Substitutions in a nanobody against a Hydrotalea addiction module component

The target is an addiction module component from Hydrotalea, and the sequence used may be just one domain of it. Its site is mostly helical, mixing hydrophobic side chains with polar and charged ones.

Target sequence: MSLFTEETLILYLYQETEPKLTREIEAALEDDIFLQEKLKMLQRSIKQLERLKNQSKLPREESVKSILAYAKKHAKK

Starting nanobody: QVQLVESGGGLVQAGGSLRLSCAASGIVHVIDEMGWYRQAPGKERELVAGIDIIEDSTYYADSVKGRFTISRDNAKNTVYLQMNSLKPEDTAVYYCAASPAGRRGELYWGQGTQVTVSS

The two are predicted to dock like this:
Amino acid sequence: MSLFTEETLILYLYQETEPKLTREIEAALEDDIFLQEKLKMLQRSIKQLERLKNQSKLPREESVKSILAYAKKHAKK
Amino acid sequence: QVQLVESGGGLVQAGGSLRLSCAASGIVHVIDEMGWYRQAPGKERELVAGIDIIEDSTYYADSVKGRFTISRDNAKNTVYLQMNSLKPEDTAVYYCAASPAGRRGELYWGQGTQVTVSS
Repeated sequence: MSLFTEETLILYLYQETEPKLTREIEAALEDDIFLQEKLKMLQRSIKQLERLKNQSKLPREESVKSILAYAKKHAKK
Repeated sequence: QVQLVESGGGLVQAGGSLRLSCAASGIVHVIDEMGWYRQAPGKERELVAGIDIIEDSTYYADSVKGRFTISRDNAKNTVYLQMNSLKPEDTAVYYCAASPAGRRGELYWGQGTQVTVSS
């Protein structure tokens, strides 16, 4: 059972996590199907948000907050 | 770090077929699109085919539609390019590429595999 926040997973997808944390996430993803599904949901949210905008030039913190807000609004699935 | 390794290239006569493979390793869960580009001598690298892993959709260059098929083995992080009805014009180095979700435009590239179609 993995204890990664959605914010941490978004940072992982942006390749902004520290190497040790990255390795922990990668190891967990090998056999935690719930974590895999959560990550896929976040990937879908990132892709949909980027399709609605031109390629993002926002500061990283604002980009993460926007993705989280979008994901929370659409997380009932 | 994502590594891409292509295989399956070679020499084939016009009208023949080849199947290219691209195996991804490393932080593969960040990838949301994979595909194939090619570069012939003296020409710019061009998109051949791609697959959107998140939306499960495929796309092709006009010059290969109906002849090439891209597919993916979800369990192996591997994409394939089935190339049928090959023409001398398809001769090129074929490169696998992967697009990460959070850093779009920063593609990962393989080393390339040579495809040569003789007339």

Every structure and binding effect described here is computed rather than measured. Residues are numbered sequentially along each chain, without an antibody numbering scheme. Each mutant is compared with the parent sequence, meaning the best design so far, and all substitutions are in the binder.

At the start, the binder's CDR1 lies against target Y12, Q15, E26, L29 and Q43. Binder E33 in CDR1 and D52 in CDR2 form salt bridges with target K47, while CDR3 reaches target L13, Q15 and E50.

The first mutant, G26N+A101G, is predicted to be harmful. In the parent, G26 in CDR1 grazes target E26, and A101 in CDR3 grazes target Q43 and I46. The mutant cannot be placed reliably on the target, so its contacts are unknown. Removing one glycine and adding another may alter the shapes these loops prefer. The parent stays.

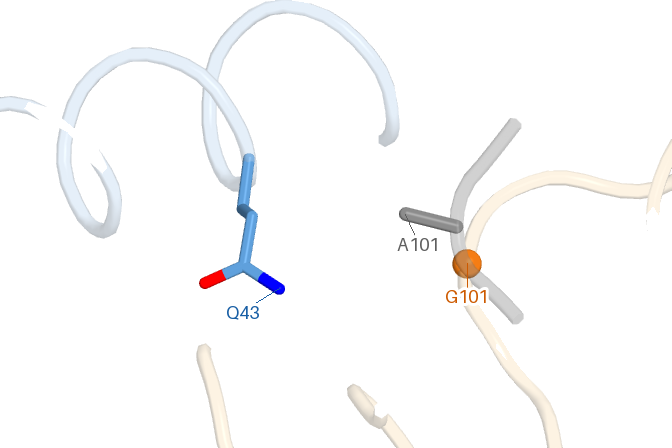
A101G is shown near target Q43, with the old side chain gray, the new one orange and target residues blue. Throughout, dashed lines are the polar contacts of just the one model drawn; the description keeps to bonds found in a majority of the models.

I27P+P100R+G102K is predicted to be helpful. In CDR3, P100 only brushes target Q15, whereas R100 rests against it and hydrogen bonds to the backbone of target Y12 and L13. K102 gives up the glycine's backbone bond to target L13, and P27 in CDR1 makes lighter contact than the isoleucine did. The binder resettles, adding backbone hydrogen bonds from V30 to target Q43 and from I54 to target R44. Arginine's long reach and hydrogen bond donors plausibly contribute, though no substitution is tested alone. This becomes the parent sequence.

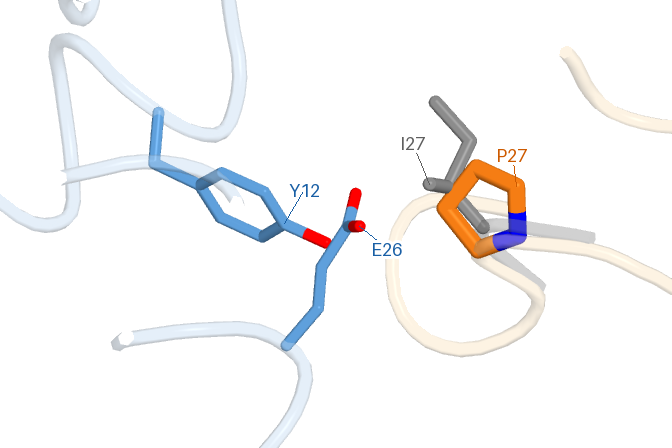
I27P is shown with target Y12 and E26, the old binder laid onto the new pose.

For I31N+S99N+R100A, the predicted effect is very harmful. N31 in CDR1 gains a backbone hydrogen bond with target Q43, and position 99 in CDR3 still has no lasting contact. A100 loses the arginine's hold on target Y12, L13 and Q15, and binder R103 loses its salt bridge to target E16. Alanine is probably too short to serve here. The parent is kept.

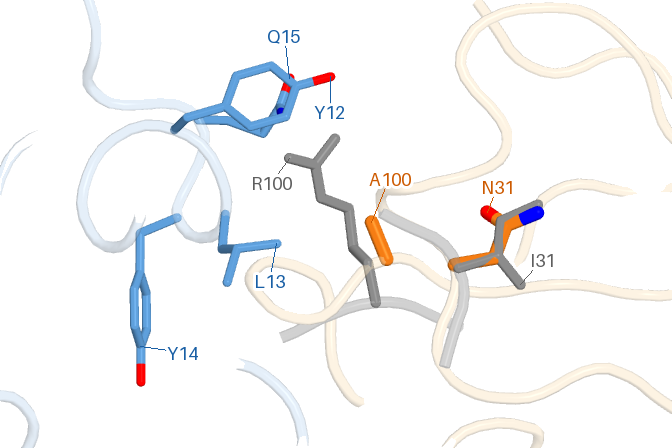
R100A and I31N are shown with target Y12, L13, Y14 and Q15.

I31Q+I54E is predicted to be very harmful and is dropped. In the parent, I31 skims target Q43, and I54 in CDR2 lies across target Q43, R44 and K47. No dependable complex emerges for the mutant. Glutamate might seem suited to these basic neighbours, but their long hydrocarbon stems may prefer a nonpolar partner.

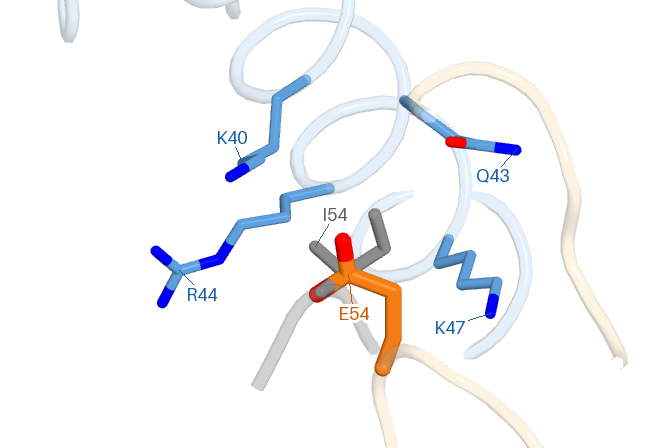
I54E is shown with target K40, Q43, R44 and K47.

Next comes H29L+V30L in CDR1, predicted to be strongly harmful. Both leucines keep the old contacts, including backbone bonds to target Q43, and binder L30 also reaches target Q15. However, the binder moves, and its R100 loses the bonds to target Y12 and L13. Extra bulk at position 30 may crowd the patch the arginine uses. The parent is unchanged.

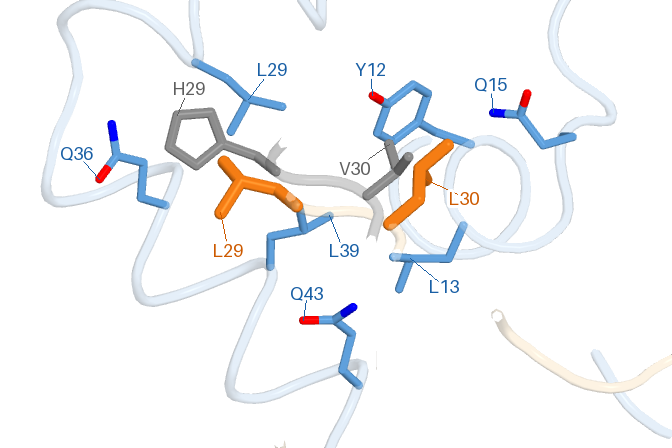
H29L and V30L are shown with target Y12, L13, Q15, L29, Q36, L39 and Q43.

With E55G+S99V, the prediction is a very harmful change. Glycine removes the CDR2 carboxylate that pairs with target R51, while S99 has no regular contact to lose. The mutant's placement is uncertain, so the lost salt bridge is only a possible cause. The parent stands.

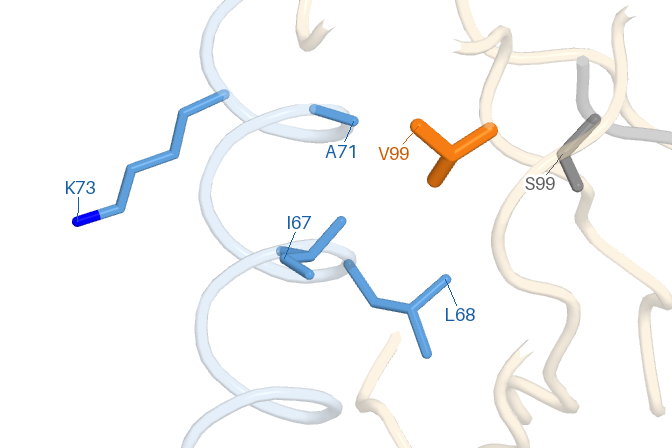
S99V is shown with target I67, L68, A71 and K73.

P27K+D32W+E55W is expected to be very harmful and is set aside. In the parent, P27 lightly meets target Y12 and E26, D32 in CDR1 lightly meets target Q43 and K47, and E55 pairs with target R51. The mutant yields no trustworthy pose. Bulky rings in place of acids may fit this basic stretch poorly.

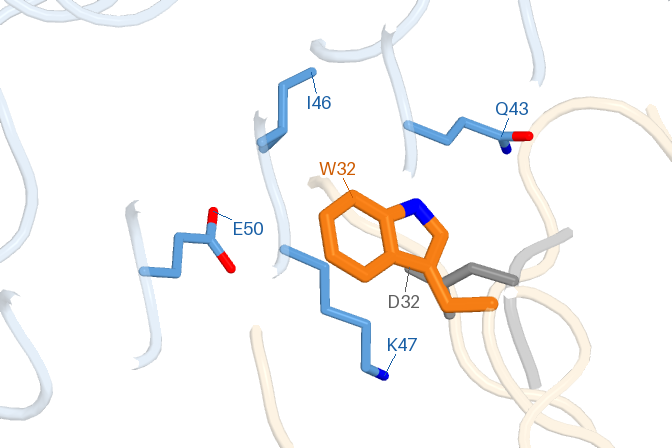
D32W is shown with target Q43, I46, K47 and E50.

The prediction for I54L+A101V is a helpful change. L54 keeps the contacts with target Q43 and R44 but lets go of K47, which gains a salt bridge from binder D32 as the complex adjusts. In CDR3, A101 sits against target L13 and Y14, whereas V101 meets target Q43 and I46, a reasonable setting for a larger nonpolar group. These gains may outweigh losses such as the bond from binder R100 to target Y12. Both substitutions enter the parent sequence.

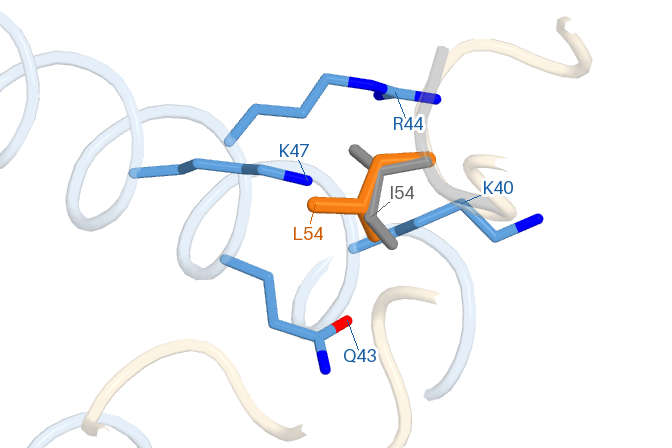
I54L is shown with target K40, Q43, R44 and K47, the old binder laid onto the new pose.

R103Q+R104K, in CDR3, is predicted to be helpful. R103 only grazes target E50, and Q103 makes no persistent contact. K104 leans on target Q15, where R104 had no stable partner. Binder K102 gains backbone hydrogen bonds with target Q15 and E50 and contact with I46, so the benefit may come from a better seated loop. This mutant is the new parent sequence.

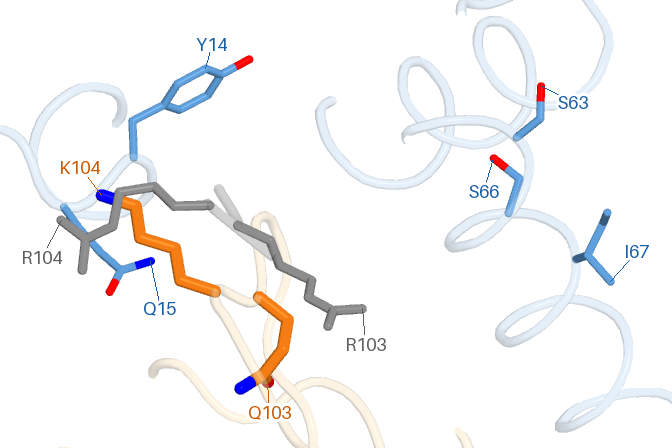
R103Q and R104K are shown with target Y14, Q15, S63, S66 and I67.

E33Y+L54D is predicted to be severely harmful. Y33 trades a salt bridge with target K47 for contact with K47, V64 and I67. D54 pairs with target K47 but abandons Q43 and R44. The binder shifts, bringing its framework against target L68 and K72, while binder D32 loses its salt bridge. The new contacts apparently cannot replace the old arrangement, and the parent remains.

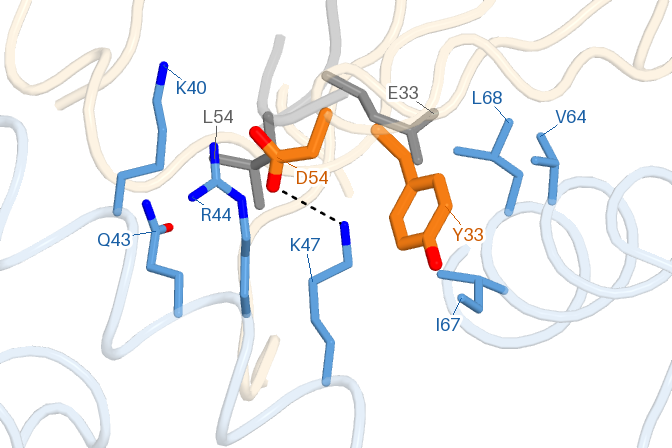
L54D and E33Y are shown with target K40, Q43, R44, K47, V64, I67 and L68.

The computed effect of P27L+D52P is very harmful. L27 meets target E26 just as the proline does, but P52 cannot keep the aspartate's salt bridge to target K47. Binder E55 picks up that lysine, while binder K102 loses its bond to target E50. Lost charge or a constrained CDR2 backbone could be responsible. Neither substitution is kept.

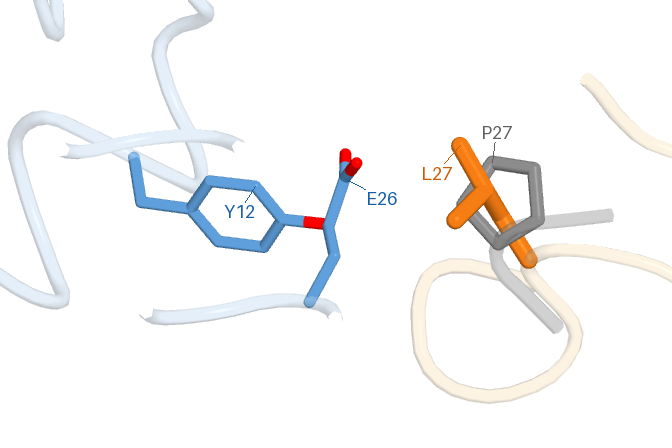
P27L is shown with target Y12 and E26.

D32Y+D52K+L54F is predicted to be very harmful, leaving the parent in place. It removes aspartates that pair with target K47, puts a positive charge at one of those positions, and enlarges the residue lying on target Q43 and R44. Repulsion and crowding are plausible, but the mutant has no reliable structure to confirm either.

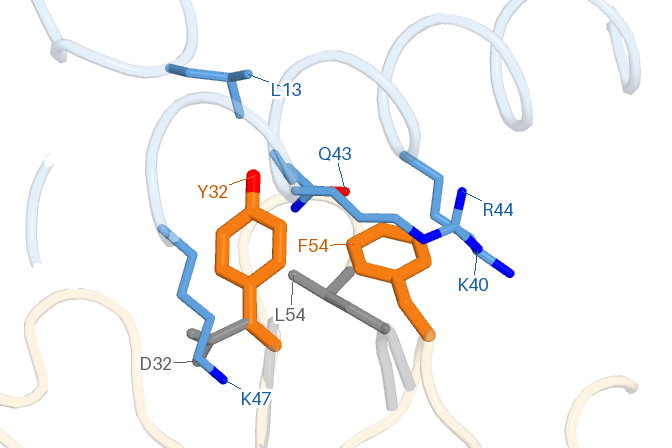
L54F and D32Y are shown with target L13, K40, Q43, R44 and K47, the variant laid onto the earlier design's pose.

For D52S+S99G, the prediction is strongly harmful. S52 loses the salt bridge to target K47, and G99, like the serine before it, stays clear of the target. CDR3 also loosens, with K102 leaving target I46 and E50. This fits a need for an acid at position 52, though glycine could unsettle the loop too. The parent is retained.

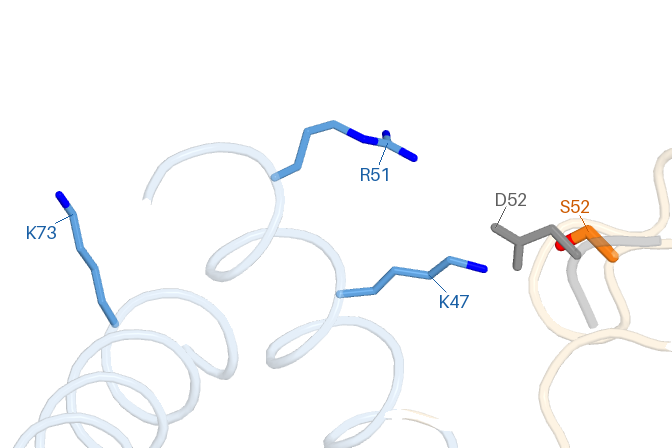
D52S is shown with target K47, R51 and K73.

P27I+D32E is predicted to be very harmful and is discarded. I27 preserves the contact with target E26, but E32 only brushes target Q43 and K47, without the aspartate's salt bridge. The charge is unchanged, so side chain length may matter, as may the stiffness proline gives CDR1.

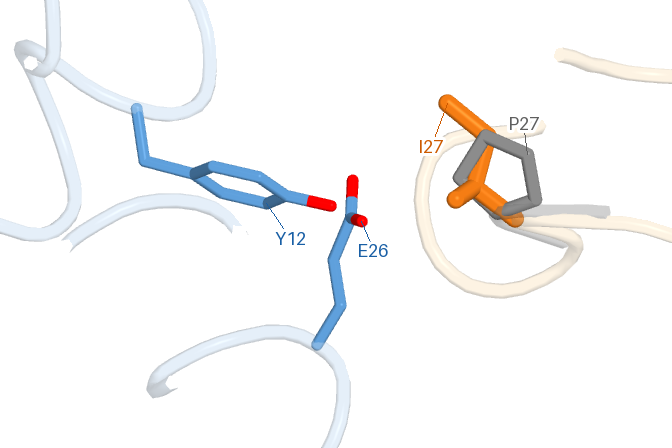
P27I is shown with target Y12 and E26.

E33D+Y59L comes out as very harmful in the prediction. D33 still pairs with target K47, and position 59 in CDR2 has no consistent contact either way. Yet the binder repositions: its D32 loses the salt bridge to target K47, and its H29 loses a hydrogen bond to the backbone of target L29. The shorter acid may pull the interface out of register, or Y59 may support the loop. The parent holds.

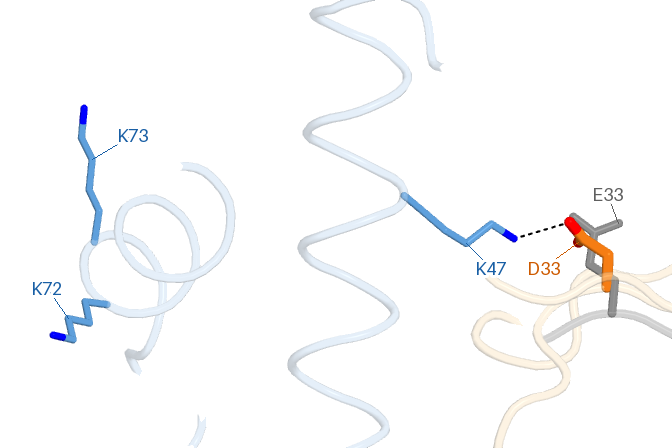
E33D is shown with target K47, K72 and K73.

Y59R+V101N is predicted to be highly harmful. R59 remains out of contact, while N101 leaves the valine's place against target L13, Q43 and I46 for target Y14. Binder D32 and E33 both lose their salt bridges to target K47. A polar amide probably suits this largely nonpolar spot less well than valine. The parent carries on.

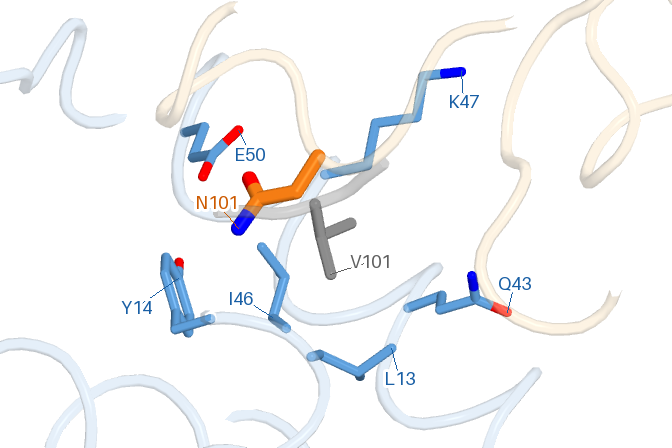
V101N is shown with target L13, Y14, Q43, I46, K47 and E50.

The best design overall carries I27P+I54L+P100R+A101V+G102K+R103Q+R104K. Its modelled interface is confident, and it is predicted to bind far better than the starting nanobody.

Final nanobody: QVQLVESGGGLVQAGGSLRLSCAASGPVHVIDEMGWYRQAPGKERELVAGIDILEDSTYYADSVKGRFTISRDNAKNTVYLQMNSLKPEDTAVYYCAASRVKQKGELYWGQGTQVTVSS

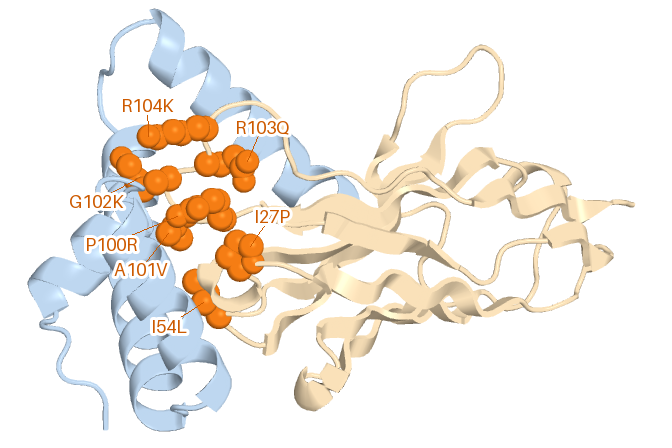
The whole final complex is shown with the target pale blue, the binder pale orange and side chains that differ from the start as orange spheres.

Because substitutions always come in groups, preferences at single positions are inferences. The predictions favor acids around target K47, specifically binder D32, E33 and D52. They favor a medium aliphatic residue at binder position 54 against target Q43 and R44, and valine at 101 against target L13, Q43 and I46. At 100 they favor arginine, reaching the backbone of target L13 and lying along Q15. Binder P27, H29 and V30 hold CDR1 against target E26, L29, Y12 and Q43, while binder K102 and K104 help seat CDR3, although K102 lies near the like charge of target K53.

The changes to avoid, by these predictions, are removing or resizing the acids around target K47, putting an acid at binder position 54, shortening 100, making 101 polar, and adding bulk to CDR1 that displaces contacts already in place.